# Designing a minibinder against a ThiS family protein

The starting design is a helical minibinder of 82 residues, and its target is a ThiS family protein from Syntrophorhabdaceae.

Target: MKIKIKTTIAIQGMPSEVALEAGTLRDLLDMLLRGSYFAKEVIDRRTGELVLDGLFQVHLNDLPYLQLPDGMETKLRDGDVVTLSPILIGGG

Starting design: SSPERRLRSILRGVSRYAGRNDGRLRRVFVENFGRRLGESLMSYQEELKREIKEPRAFLREFKRVVRFNFKIVVLPALLAAQ

Computed backbone of the complex, before any changes:
């Protein structure tokens, strides 16, 4: 399936679209962020898990992921749009 | 000295002096990124102190967010200025 990636500001190395077989929002975010140049800030060294609180707001089809019934475990569908919005000091 | 070298120096300064000398962190940011960015950083620091009372947890989160903002905002701007 194809997932569209939107960002509220340009993020170096962020693709506009990815191919993903089957997976959740978490699987997509893992693929996008673990290999990024800012991976150290988004990965908890102790657990090895993504921690986006304080760094990114994440929307799936314009809904904040926290409003989704399954949250990060929401299964993605072909054509879904995921928006990554960095949280900037000073309100951006 | 290159823009990349200046960025690494700032990151080392933030990492080394965070929590010990808030004035030095402010000075480094003001000298390199202007007074408005420095004031925003100090305002964020005060806000985070209200949310996280434990000193080591506060320092950990402050460094994490500052480094992230550096990488997202400052690094691309410095590279584009070359």
């Amino acid at each position: 399936m194809k997932i569209k990636i939107k960002t509220t500001i340009a993020i170096q190395g962020m693709p506009s679209e990815v191919a993903l077989e089957a997976g959740t929002l978490r699987d997509l975010l893992d693929m996008l962020l673990r290999g990024s140049y800012f991976a150290k800030e988004v990965i908890d060294r102790r657990t090895g898990e993504l921690v986006l609180d304080g760094l990114f707001q994440v929307h799936l089809n314009d809904l904040p992921y926290l409003q989704l019934p399954d949250g990060m475990e929401t299964k993605l569908r072909d054509g879904d749009v995921v928006t990554l919005s960095p949280i900037l000091i000073g309100g951006g | 000295s290159s823009p990349e070298r200046r960025l690494r120096s700032i990151l080392r300064g933030v990492s080394r002096y965070a929590g010990r000398n808030d004035g030095r962190l402010r000075r480094v940011f003001v000298e390199n990124f202007g007074r408005r960015l420095g004031e925003s950083l100090m305002s964020y620091q005060e806000e985070l102190k209200r949310e996280i009372k434990e000193p080591r947890a506060f320092l950990r989160e402050f460094k994490r967010v500052v480094r992230f903002n550096f990488k997202i905002v400052v690094l691309p701007a410095l590279l584009a200025a070359q």

Binder helix 4 makes most of the contacts. Its F68 lies against target F38, E41, L55, F56 and P86, with I72 packing alongside, while R64 and K71 hydrogen-bond to the target backbone. From helix 3, binder S40 and Y44 rest on target loop residue I89.

All structures and outcomes here are computed predictions, and none comes from an assay. Each candidate is compared with the template, the best design so far. Mutations always refer to the binder.

## 1. How does the starting design fare with N21S, L37N, Q45E and E51R?

Prediction: The candidate ranks far better and becomes the template. N37, in helix 3, grazes target I89 and G90, and the other new side chains make no lasting contact. Elsewhere, binder R67 gains a salt bridge to target E41, while binder F29 and I72 reach target I89 and L88, respectively. The benefit may be indirect, and no single mutation can be credited.

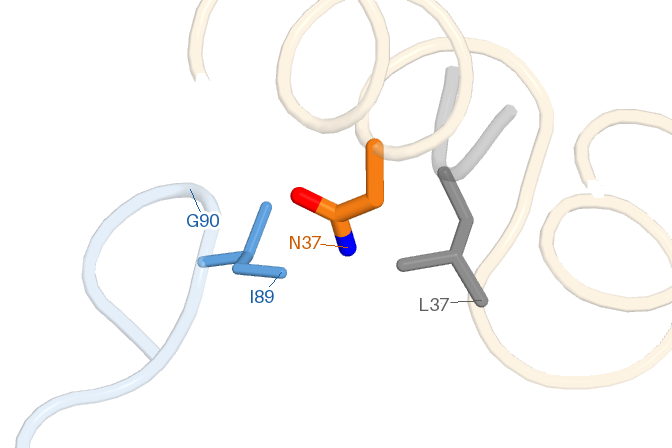
L37N beside target I89 and G90, with the old side chain gray, the new one orange and target residues blue. Throughout, dashed lines are the polar contacts of just the one model drawn; some don't hold up in repeat predictions, and the text doesn't count them.

## 2. What do R35E, L41Y, E45Y and N69A do?

Prediction: It ranks worse, so the template stays. In helix 4, N69 packed on target L88 and I89 and hydrogen-bonded to the I89 backbone; alanine only brushes I89. Binder position 41 shifts from target I89 to L88, and binder F29, S40 and Y44 also leave I89. A looser hold on this loop may explain the drop.

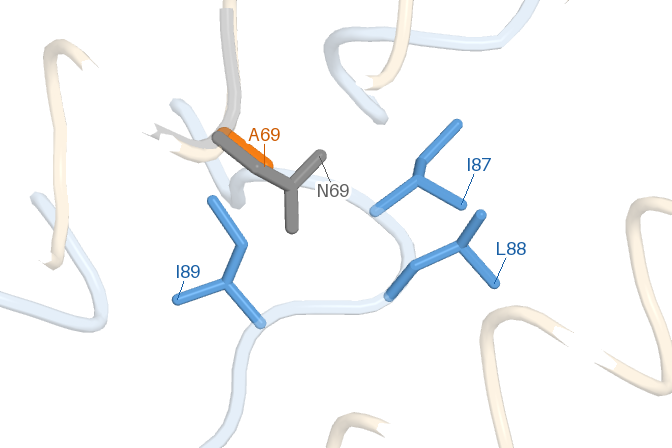
N69A with target I87, L88 and I89.

## 3. What happens with E61A and R64Y?

Prediction: This pair ranks far worse, with no reliable pose. E61 only skimmed target D53, but R64 hydrogen-bonded to the backbone of target E41, V51 and D53. Tyrosine cannot reproduce arginine's spread of hydrogen-bond donors, making R64Y the likelier cause.

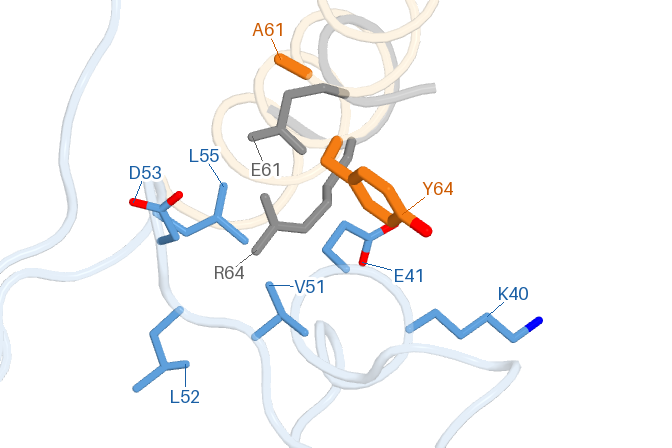
R64Y and E61A near target E41, V51, D53 and L55.

## 4. How do F29V and F68V compare?

Prediction: They rank far worse, and the binder cannot be placed confidently. F29, in helix 2, touched target I89, while F68 covered the patch around target F38, L55 and F56. Valine is probably too short to fill that space.

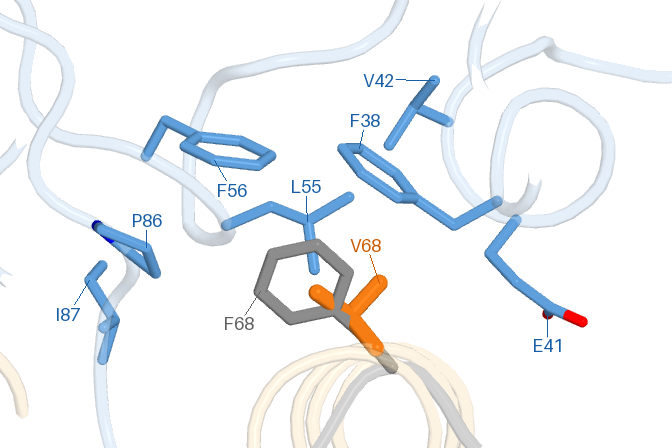
F68V with target F38, L55, F56 and P86.

## 5. What follows from R6F, N37L, Y44Q and N69H?

Prediction: The result ranks far worse. H69 lacks asparagine's hydrogen bond to target I89 and hardly reaches L88. Q44 gives up tyrosine's packing on target I89, which binder F29, S40 and L41 also lose. F6 and L37 make no steady contact. Losing hold of the loop again seems responsible.

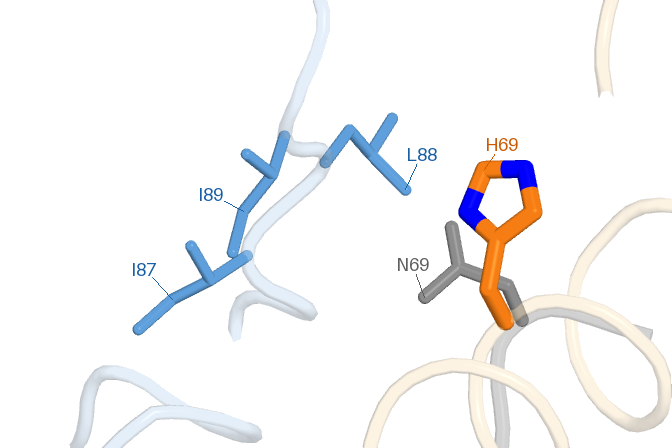
N69H beside target I87, L88 and I89.

## 6. Where do E61A and F68I rank?

Prediction: They rank far worse, without a dependable pose. Isoleucine keeps position 68 hydrophobic, but its branched shape may fit poorly where the flat ring lay against target F38 and F56. E61A's share cannot be separated out.

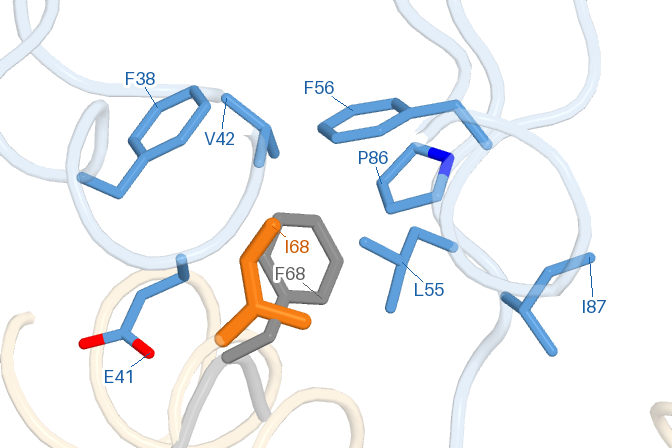
F68I among target F38, L55, F56 and P86.

## 7. What about F68L and N69Q?

Prediction: This candidate also ranks far worse. L68 keeps most of phenylalanine's partners, losing target P86. The longer Q69 still packs on target L88 and I89 but misses the backbone hydrogen bond, and binder S40, L41 and Y44 leave I89. Similar chemistry apparently does not ensure a similar fit.

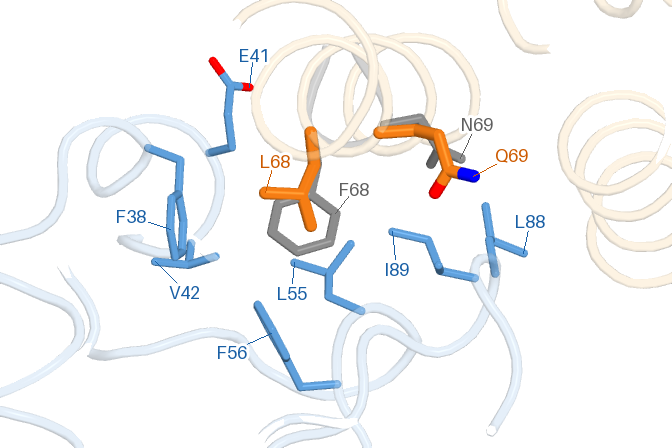
F68L and N69Q with target F38, F56, L88 and I89.

## 8. What is the effect of S40E, L41M, K71I and L79V?

Prediction: The set ranks far worse and yields no trustworthy pose. K71 formed a salt bridge with target E41 and hydrogen-bonded to the Y37 backbone, and isoleucine's side chain can do neither. Changes at binder S40 and L41, formerly on target I89, and at L79, on target Q12, may also contribute.

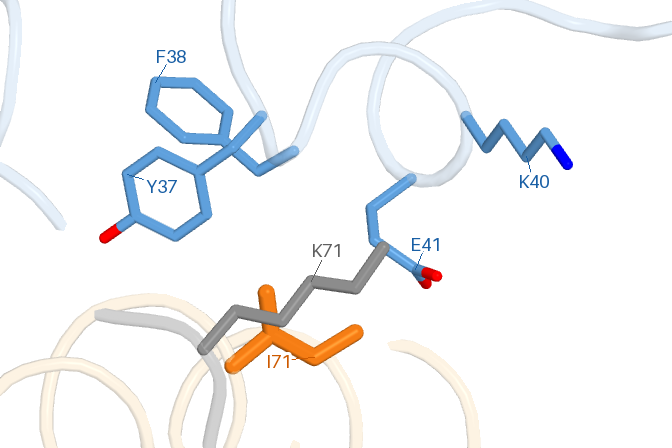
K71I near target Y37, F38 and E41.

## 9. How do E61Y, F68G, K71E and I72T perform?

Prediction: Together they rank far worse, leaving the pose uncertain. Glycine removes the central ring, and threonine puts a polar group where I72 packed on target F38, P86 and L88. E71 would likely repel target E41. Any of these could be enough.

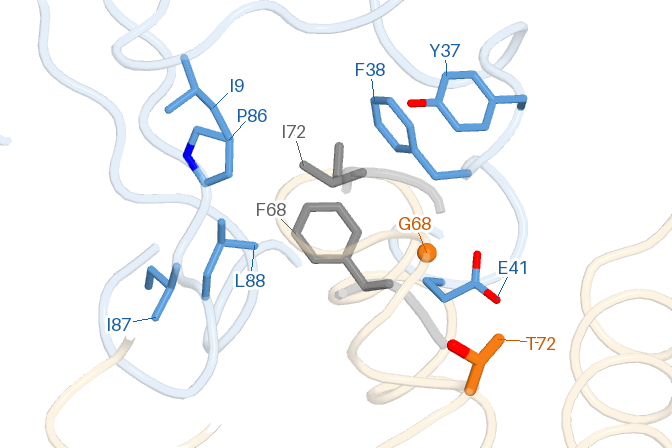
F68G and I72T laid onto the template's pose, with target F38, E41, P86 and L88.

## 10. What comes of N37L and S43A?

Prediction: The candidate ranks better and is the new template. The restored leucine packs on target L88 and I89, hydrophobic partners that suit it better than asparagine. A43 makes no steady contact, though alanine favors helices. Binder L41 and Y44 now lie on target L88, and R51 pairs with target D53, while binder F29, S40 and L41 leave I89. L37 made no steady contact in the starting design or candidate 5, so its value probably depends on its surroundings.

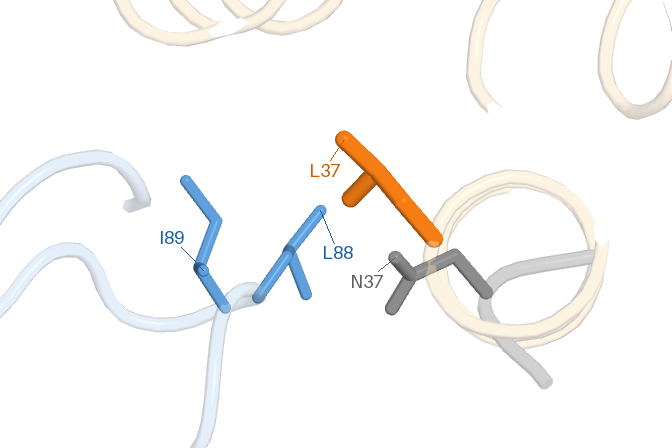
N37L with target L88 and I89, the earlier binder laid onto the candidate's pose.

## 11. How does the template respond to L37F and S40W?

Prediction: With these it ranks far worse. F37 keeps target L88 but loses I89, which W40 now touches, and binder R51 loses its salt bridge to target D53. The bulky rings may displace helix 3.

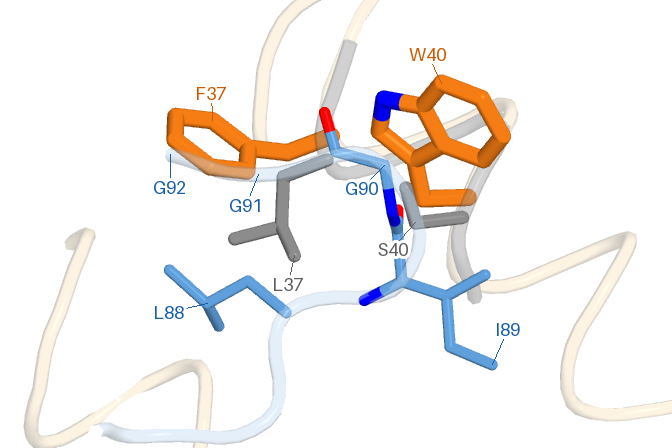
S40W and L37F along target L88 to G92.

## 12. What do E61R and N69F bring?

Prediction: The ranking is about level, and the template is kept. R61 replaces a like-charge approach to target D53 with a salt bridge. F69 packs on target P86, L88 and I89, where N69 now makes only glancing contact. However, binder R64 loses its backbone hydrogen bonds to target V51 and D53 while gaining one to K40. Gains and losses may cancel.

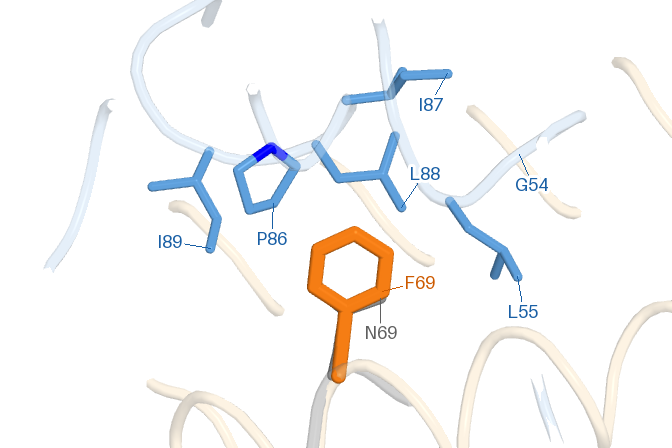
N69F against target P86, L88 and I89.

## 13. What results from I72V and P76T?

Prediction: The pair ranks far worse. The shorter V72 keeps target I9 and F38 but trades I11 for P86. T76 loses proline's packing on target Q12, and the salt bridge from binder R51 to target D53 disappears. Helix 4 may sit differently, though these modest changes do not fully explain so large a drop.

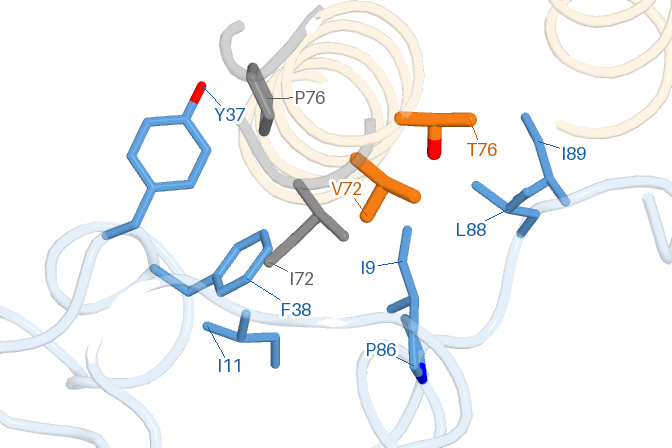
I72V and P76T near target I9, I11, F38 and P86.

## 14. How do R64Q, F68H, L75M and P76L fare?

Prediction: They rank far worse, and no convincing pose emerges. Glutamine has less reach and fewer donors than R64 offered the target backbone, and histidine brings polarity to the hydrophobic patch under F68. Both are plausible causes, although the changes near target Y37 and Q12 cannot be excluded.

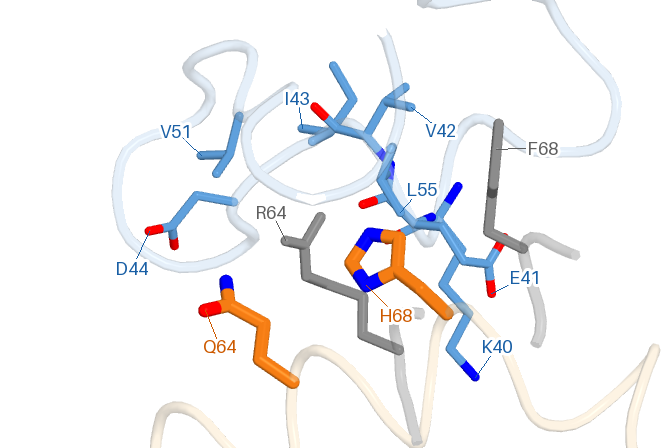
F68H and R64Q laid onto the template's pose, with target E41, V51 and L55.

## 15. What happens with F68Y and P76Y?

Prediction: This combination ranks far worse, with no clear placement. Y68 keeps the ring but adds a hydroxyl that may lack room or a partner. Y76 puts a much larger residue beside target Q12, so either could be at fault.

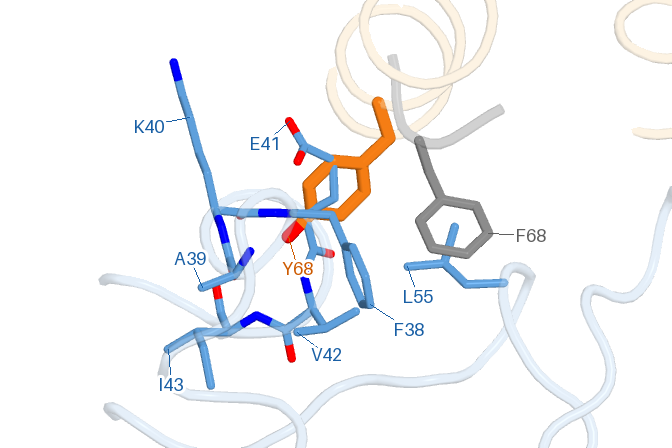
F68Y laid onto the template's pose, with target F38, E41, V42 and L55.

## 16. Where do E61I, K71R, I72L and L79N lead?

Prediction: The candidate ranks far worse and lacks a reliable pose. R71 keeps the charge that paired with target E41, and L72 remains hydrophobic for target I9, I11 and F38. Shape may matter at both sites, but the cause is unresolved.

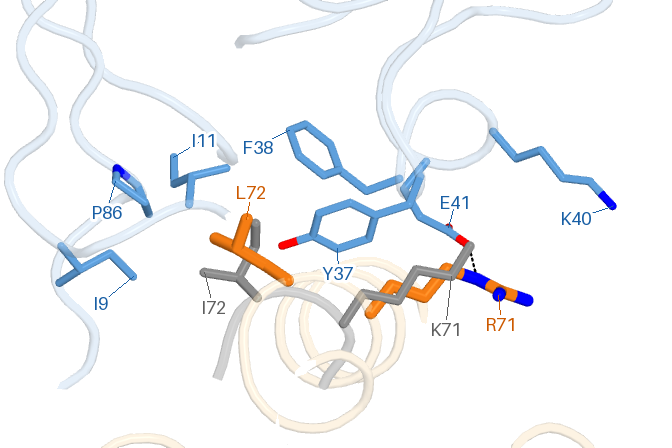
I72L and K71R near target I9, I11, F38 and E41.

## 17. What do E61H and R67K do?

Prediction: They rank far worse. H61 gains a backbone hydrogen bond to target D53, while K67 still packs on target E41 but loses arginine's salt bridge. Binder R64 loses its hydrogen bonds to target V51 and D53, as in candidate 12, which held level. That casts suspicion on the missing salt bridge, though binder L37 also leaves target L88.

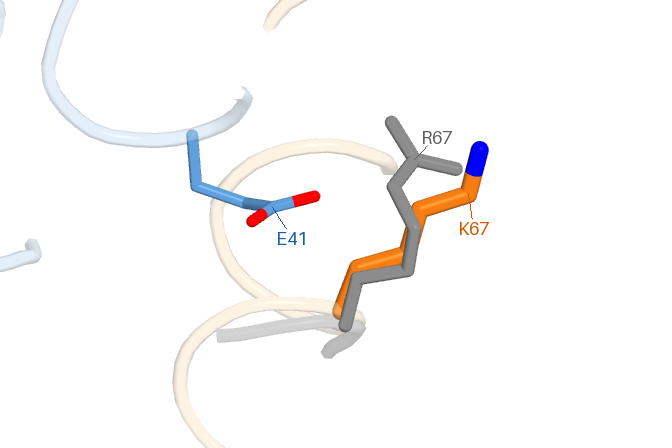
R67K beside target E41.

## What this target wants from a binder

Candidate 10 is the best overall. It carries N21S, S43A, Q45E and E51R, ranks far better than the starting design and has a confidently predicted interface.

Final design: SSPERRLRSILRGVSRYAGRSDGRLRRVFVENFGRRLGESLMAYEEELKRRIKEPRAFLREFKRVVRFNFKIVVLPALLAAQ

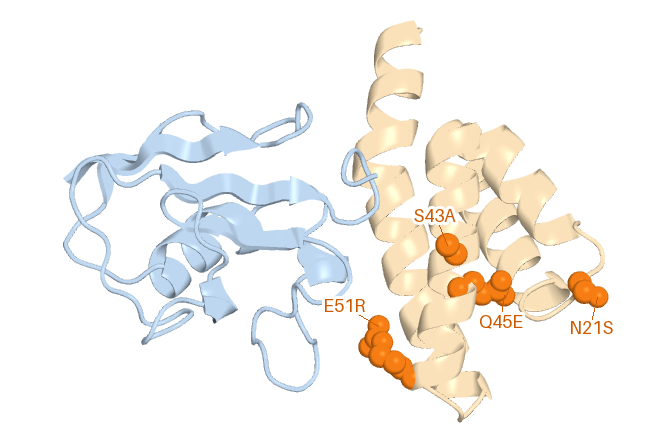
The final complex, with the target pale blue, the binder pale orange and side chains that differ from the start as orange spheres.

The predictions favor a hydrophobic center on helix 4, with binder F68 on target F38, L55 and F56, and binder I72 on target I9, I11 and F38. Around it they favor long, positive side chains: R64 for the target backbone, R67 and K71 for target E41, and R51, from helix 3, for target D53. Binder L37, L41, Y44 and V73 supply hydrophobic cover for target L88 and I89, and binder P76 rests on target Q12.

Every candidate that replaces R64, R67, F68, K71, I72 or P76 ranks far worse, even with similar side chains, so the predictions argue against changing them or adding large rings at both 37 and 40. Binder positions 61 and 69 tolerate arginine and phenylalanine together. Because mutations always come in groups, each single-position preference remains an inference.